The target was Aminotransferase class I and II from Actinomycetes, possibly a single domain of it.

Target sequence: MHVSEQRARYADRRLALRAALEAHGFRIEHSEASLYLWATRDEPCWDTVAYLAERGILVAPGDFYGPAGASFVRVAFTATDERVAAAVKRLS

Starting minibinder: SLREILAIPERMLEEGDAIILAPLDIPFGDDDDDDDDDDDERDRRKLRRYIRHLRRKIAAAQQ

The predicted pose of the binder on its target:
Amino acid sequence: MHVSEQRARYADRRLALRAALEAHGFRIEHSEASLYLWATRDEPCWDTVAYLAERGILVAPGDFYGPAGASFVRVAFTATDERVAAAVKRLS
Amino acid sequence: SLREILAIPERMLEEGDAIILAPLDIPFGDDDDDDDDDDDERDRRKLRRYIRHLRRKIAAAQQ
């Protein structure tokens, strides 16, 4: 298996989660070198944390990364493929 | 507002089905070979660590 095929599998997980978040009104500002998504619903970050928590998903409030993060959350890909797929299903 | 913030992960811990996608220094699976733990208990351990970490960050932000 080539490295490009392994990268495609990681990209597929990221794309699926990104698409699910966008369907819930998220706008995502990302860095391809980053292990996380920087996402906003244009509301205070703690309201966004509560929104996802109602769906069983816990993310980090952007508040802790400076004033520019007040309306953002940080979503990591440190979970297993199974847990990421479960999160996508909860958002569907 | 601090109480509202902490209530979110605390309620998730009580309900027992949280998926944690926060980029924190919370170790995942550093004792994966322990036969006494199942997947649900590992997730609850991660969530308790998240709550502790969040409390530290909130306290630091209020300095």

All structures and binding outcomes described here were predicted by computation, and none was measured in an experiment.

Step 1 applied I19N/L21F to the starting design, the first template, and gave a predicted loss. Binder loop residues Ile19 and Leu21 had hydrogen-bonded to the target backbone, with Ile19 against target Arg83, Ala86, Ala87 and Arg90, and Leu21 against target Ile57 and Val75. The variant could not be placed reliably. A polar amide or a bulky ring may have suited these nonpolar contacts poorly.

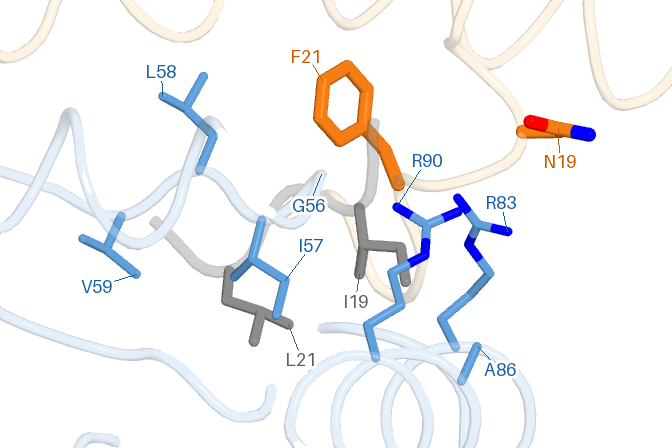
I19N/L21F overlaid on the template's pose near target Ile57, Leu58 and Arg83, with old side chains gray, new ones orange and target residues blue. Only one of the repeated predictions is pictured each time, with dashes for its possible hydrogen bonds; the text counts only contacts that most of the models share.

Step 2, I5E/I19Y/Y50V/K57W, was disfavored by the calculation. Besides replacing binder Ile19, it put a charge where Ile5 had met target Trp46, shortened Tyr50 beside target Leu58, and enlarged Lys57 beside target Phe64. No dependable complex emerged, so the cause remained open.

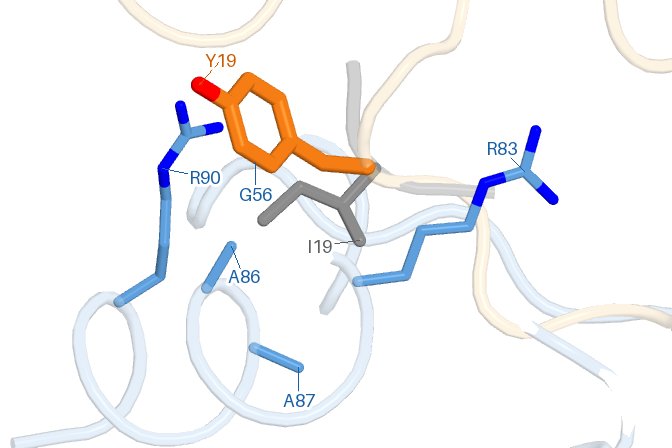
I19Y among target Gly56, Arg83, Ala86, Ala87 and Arg90.

With I5V/I19D/P23A/D43E in step 3, the modelled interaction got weaker. Binder Pro23 had rested on target Arg74 and Ala76, and Asp43 had formed a salt bridge with target Arg83. The new pose was uncertain. Despite the nearby arginines, an aspartate at binder position 19 was plausibly a poor substitute for a hydrocarbon side chain.

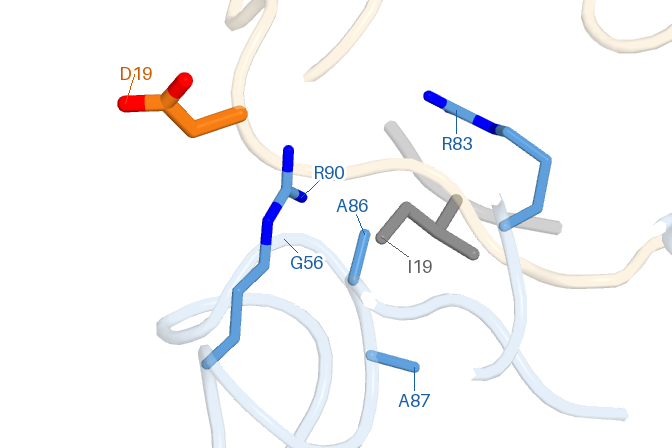
I19D overlaid on the template's pose, beside target Arg83, Ala86, Ala87 and Arg90.

Step 4 tried P23L/L47I, a predicted loss that left the starting design as template. Binder Leu47 had only grazed target Leu58, whereas Pro23 sat directly on the target. Removing proline's ring may have loosened the loop, though the variant had no reliable pose to inspect.

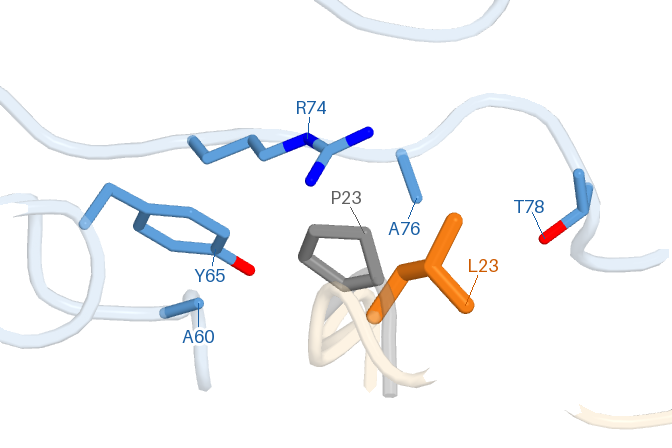
P23L near target Ala60, Tyr65, Arg74, Ala76 and Thr78.

Step 5, I5V/I20V/A22L/Y50F, gave a large predicted gain and became the template. Binder Phe50 gave up tyrosine's hydrogen bond to the backbone of target Val59, but now touched target Trp46, Pro61 and Phe64 as well as Leu58. Binder Leu22 lay across target Leu58, Val59 and Ala60, without alanine's backbone bond to Leu58. Binder Val20 settled against that same leucine, Val5 stayed on target Trp46, and Asp39 and Asp40 engaged target Arg83. Broader hydrophobic burial probably helped, but no single change could be credited.

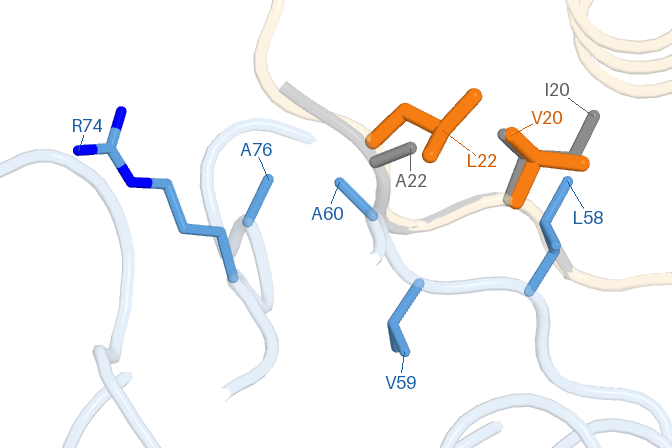
I20V/A22L beside target Leu58, Val59, Ala60 and Ala76.

In step 6, A18D/I26M was strongly disfavored by the calculation. Binder Ala18 had made a backbone hydrogen bond to target Arg83, and Ile26 had only brushed target Ala60 and Tyr65. These contacts did not explain why the variant lacked a dependable pose.

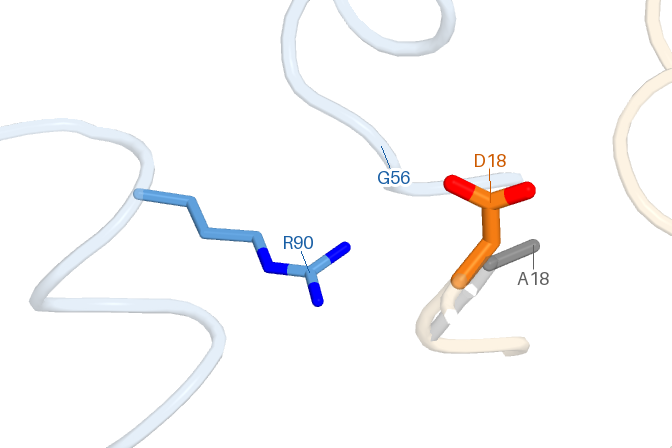
A18D with target Gly56 and Arg90.

Step 7 introduced L24K/I26L; the modelled interaction got stronger, and both changes were kept. Binder Lys24 lost leucine's faint contact with target Thr78, while Leu26 skimmed target Ala60, Phe64 and Tyr65. Elsewhere, binder Asp17 gained a salt bridge to target Arg90, Pro23 regained target Ala76, and Pro27 replaced Lys57 against target Phe64. The benefit may have come indirectly, through the seating of the loop.

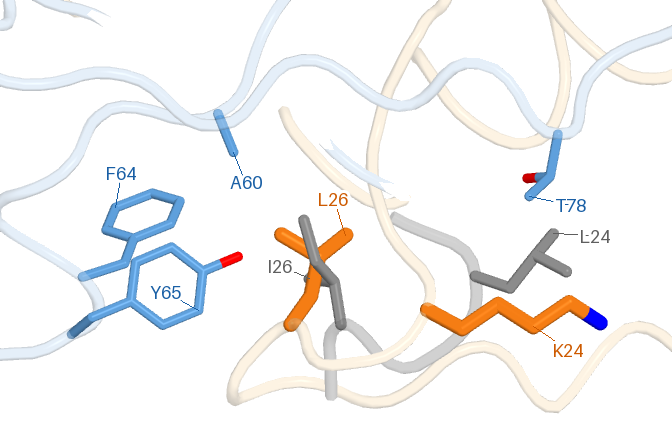
L24K/I26L near target Ala60, Phe64, Tyr65 and Thr78.

Step 8, I19V/L22I/D39F/L54A, produced a large predicted loss. Binder Val19 and Ile22 kept their predecessors' partners, but Phe39 lost the hydrogen bond to target Thr80, and Ala54 no longer reached target Phe64. The bond from binder Ala18 to target Arg83 also went, as did the contact of binder Val20 with target Leu58. Thinner packing and lost polar bonds may have added up.

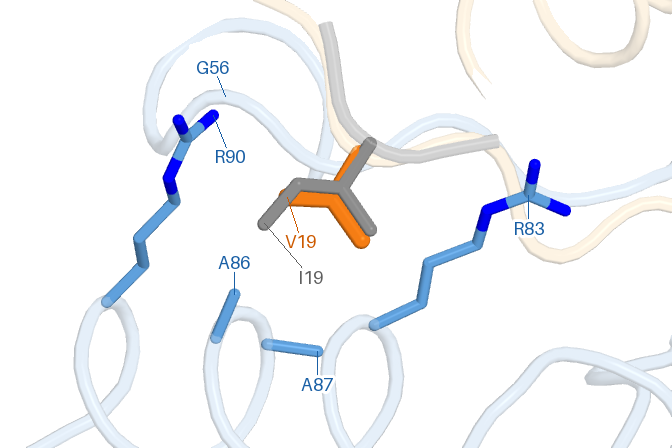
I19V facing target Arg83, Ala86, Ala87 and Arg90.

The modelled interaction became much weaker with R11N/I19Q/L21M/D25I in step 9. Binder Arg11 had made no lasting contact, but Asp25 had held target Tyr65 by a hydrogen bond and Arg74 by a salt bridge, neither of which an isoleucine side chain can make. With binder Ile19 and Leu21 also replaced and no trustworthy pose, the effects could not be separated.

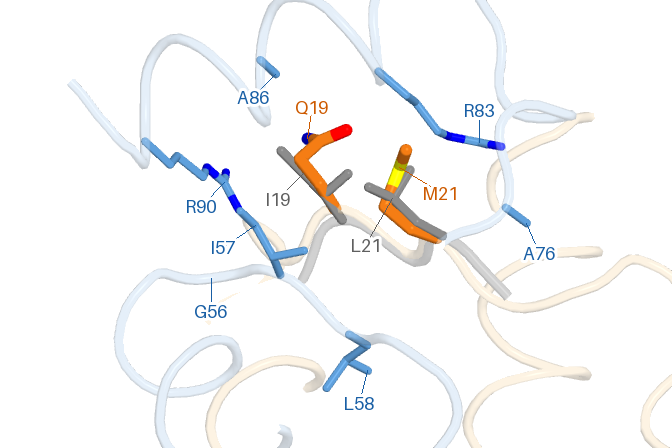
I19Q/L21M near target Ile57, Leu58, Ala76, Arg83 and Arg90.

Step 10 brought V20I/L21I/P27W/F28Q and a large predicted loss. In the template, binder Val20 had touched target Leu58, Leu21 had met target Ile57 and Val75, and Pro27 and Phe28 had both leaned on target Phe64. The variant could not be docked with confidence. Altered branching at position 21 or disrupted nonpolar cover of target Phe64 might have been responsible.

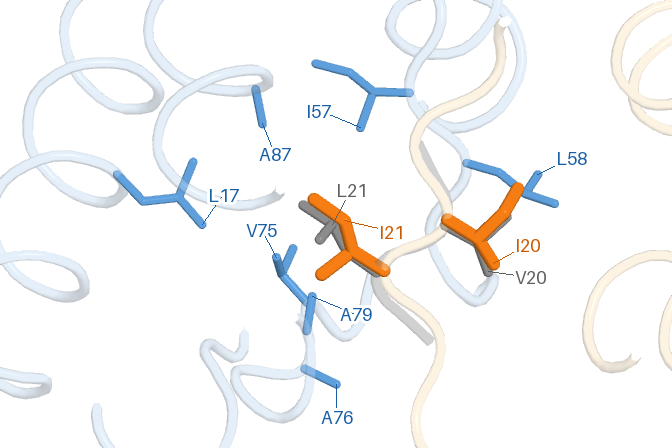
V20I/L21I among target Leu17, Ile57, Leu58, Val75 and Ala76.

Step 11, D25N/D43A, was disfavored by the calculation. Binder Asn25 lost the salt bridge to target Arg74 and scarcely reached Tyr65, while binder Ala43 lost the bridge to target Arg83. A new bridge from binder Asp37 to target Arg13 apparently did not compensate, suggesting that at least one of the removed carboxylates was useful.

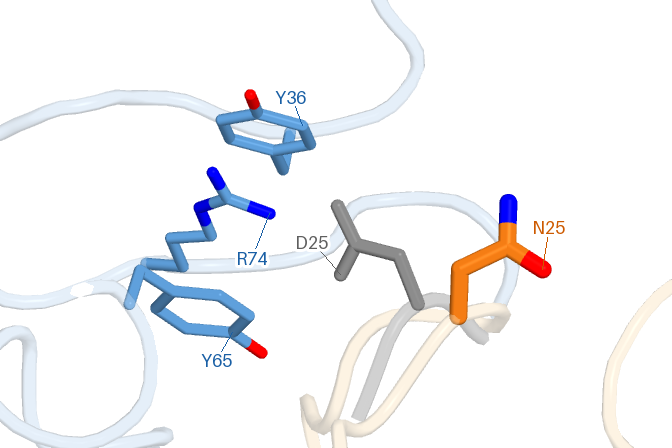
D25N beside target Tyr36, Tyr65 and Arg74.

In step 12, L22F/D39Y weakened the modelled interaction. Binder Phe22 found no partners beyond those of leucine, and Tyr39 touched target Thr80 without aspartate's hydrogen bond. Binder Pro27 and Leu54 both came off target Phe64. As in step 8, a ring at position 39 accompanied a loss, but position 22 changed both times too.

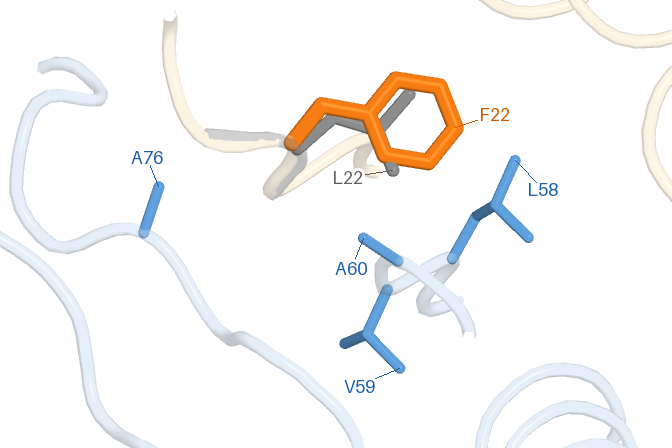
L22F against target Leu58, Val59, Ala60 and Ala76.

Step 13 combined E4A/D25N/F50Y/K57R, for a large predicted loss. Binder Tyr50 kept the ring's contacts and recovered its bond to target Val59, and Arg57 formed a salt bridge with target Asp63. However, binder Asn25 again lost its bonds to target Tyr65 and Arg74, and Asp17 lost its bridge to target Arg90. Those losses, perhaps with the cost of burying a hydroxyl, seemed to outweigh the new bonds.

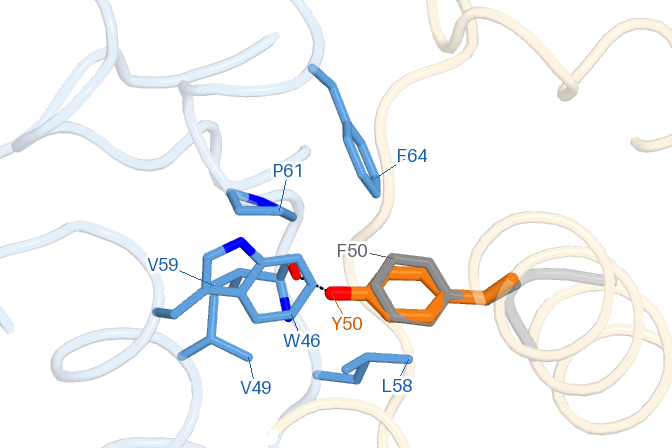
F50Y surrounded by target Trp46, Leu58, Val59, Pro61 and Phe64.

Step 14, I8E/I19T/L21M/P27A, was heavily disfavored by the calculation. Binder Glu8 brought negative charge close to target Glu54, Thr19 hydrogen-bonded to target Arg90 but left Ala86, and binder Ala27 let go of target Phe64. Binder Met21 reached further, to target Leu17, Val84 and Ala87, yet polar bonds from binder Ala18, Asp25 and Asp39 disappeared. Repulsion and a shifted loop were both plausible causes.

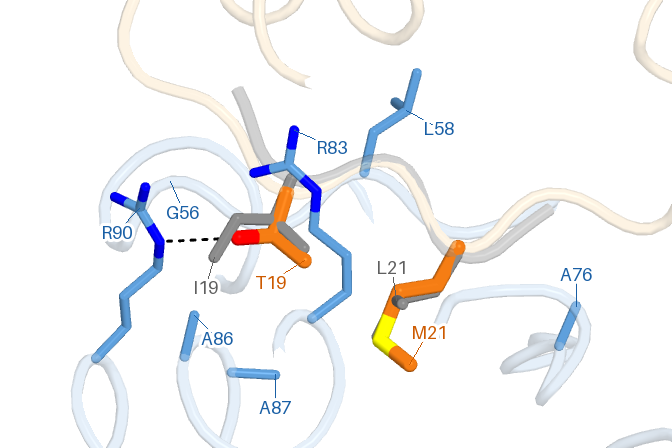
I19T/L21M near target Leu58, Ala76, Arg83, Ala87 and Arg90.

With V5I/K24E/L26A/F50Y in step 15, the modelled interaction got much weaker. Binder Ile5 still met target Trp46, Glu24 made no stable contact, and Ala26 only grazed target Tyr65, which lost its hydrogen bond from binder Asp25. Binder Tyr50 packed as phenylalanine had, this time with no bond to target Val59. An unpaired hydroxyl may have been costly, though these modest shifts explained the size of the loss poorly.

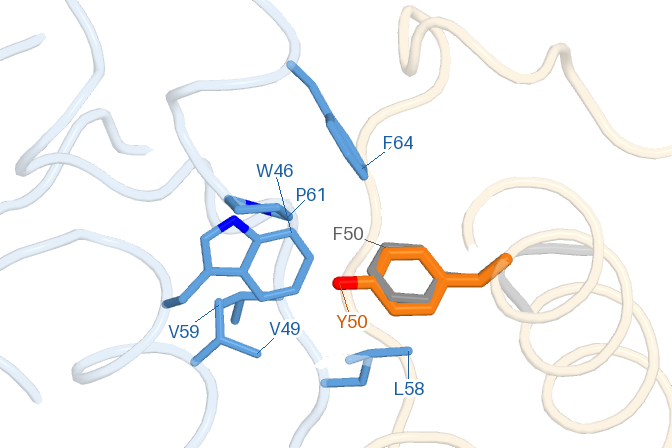
F50Y with target Trp46, Val49, Leu58, Pro61 and Phe64.

Step 16, E4G/P9L/D17N/H53W, was favored by the calculation and became the template. Binder His53 had touched only target Phe64, whereas the larger Trp53 also reached target Trp46. Binder Gly4 made no lasting contact, Leu9 brushed target Ala53 and Leu58, and Asn17 kept the backbone bond to target Arg90 without the salt bridge. Binder Leu2 and Ile8 gained contacts as Met12 and Pro23 shed some. Added aromatic packing was a reasonable explanation, although H53W was never tried alone.

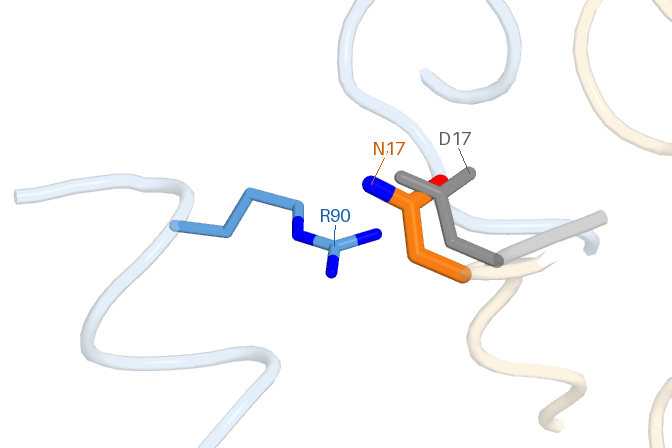
D17N beside target Arg90.

The best design carried the changes of steps 5, 7 and 16, with a large predicted gain over the start and a confidently modelled interface.

Final sequence: SLRGVLAILERMLEEGNAIVLLPKDLPFGDDDDDDDDDDDERDRRKLRRFIRWLRRKIAAAQQ

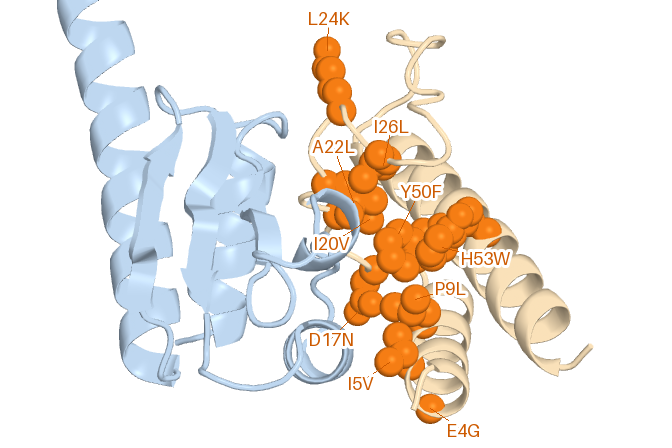
The whole final complex, with the target pale blue, the binder pale orange and side chains that differ from the start as orange spheres.

Overall, the predictions favored a binder loop that paired its backbone with target Gly56, Leu58 and Ala76 and presented nonpolar side chains at Ile19, Val20, Leu21, Leu22 and Pro23. Every variant replacing Ile19, Leu21 or Pro23 fared worse, though always alongside other changes. The target's hydrophobic patch of Trp46, Leu58, Pro61 and Phe64 was best covered by binder aromatics Phe50 and Trp53, supported by Leu2, Val5 and Leu54 on target Trp46, and by Leu26, Pro27 and Phe28 on target Phe64. Around these contacts, the favored designs kept carboxylates: binder Asp25 for target Arg74, Asp39 for target Thr80, and Asp40 and Asp43 for target Arg83.

Within combined changes, the calculations disfavored polar or aromatic residues at binder position 19, a return to tyrosine at 50, rings at 39, neutral residues at 25 and 43, and an acid at 8 beside target Glu54.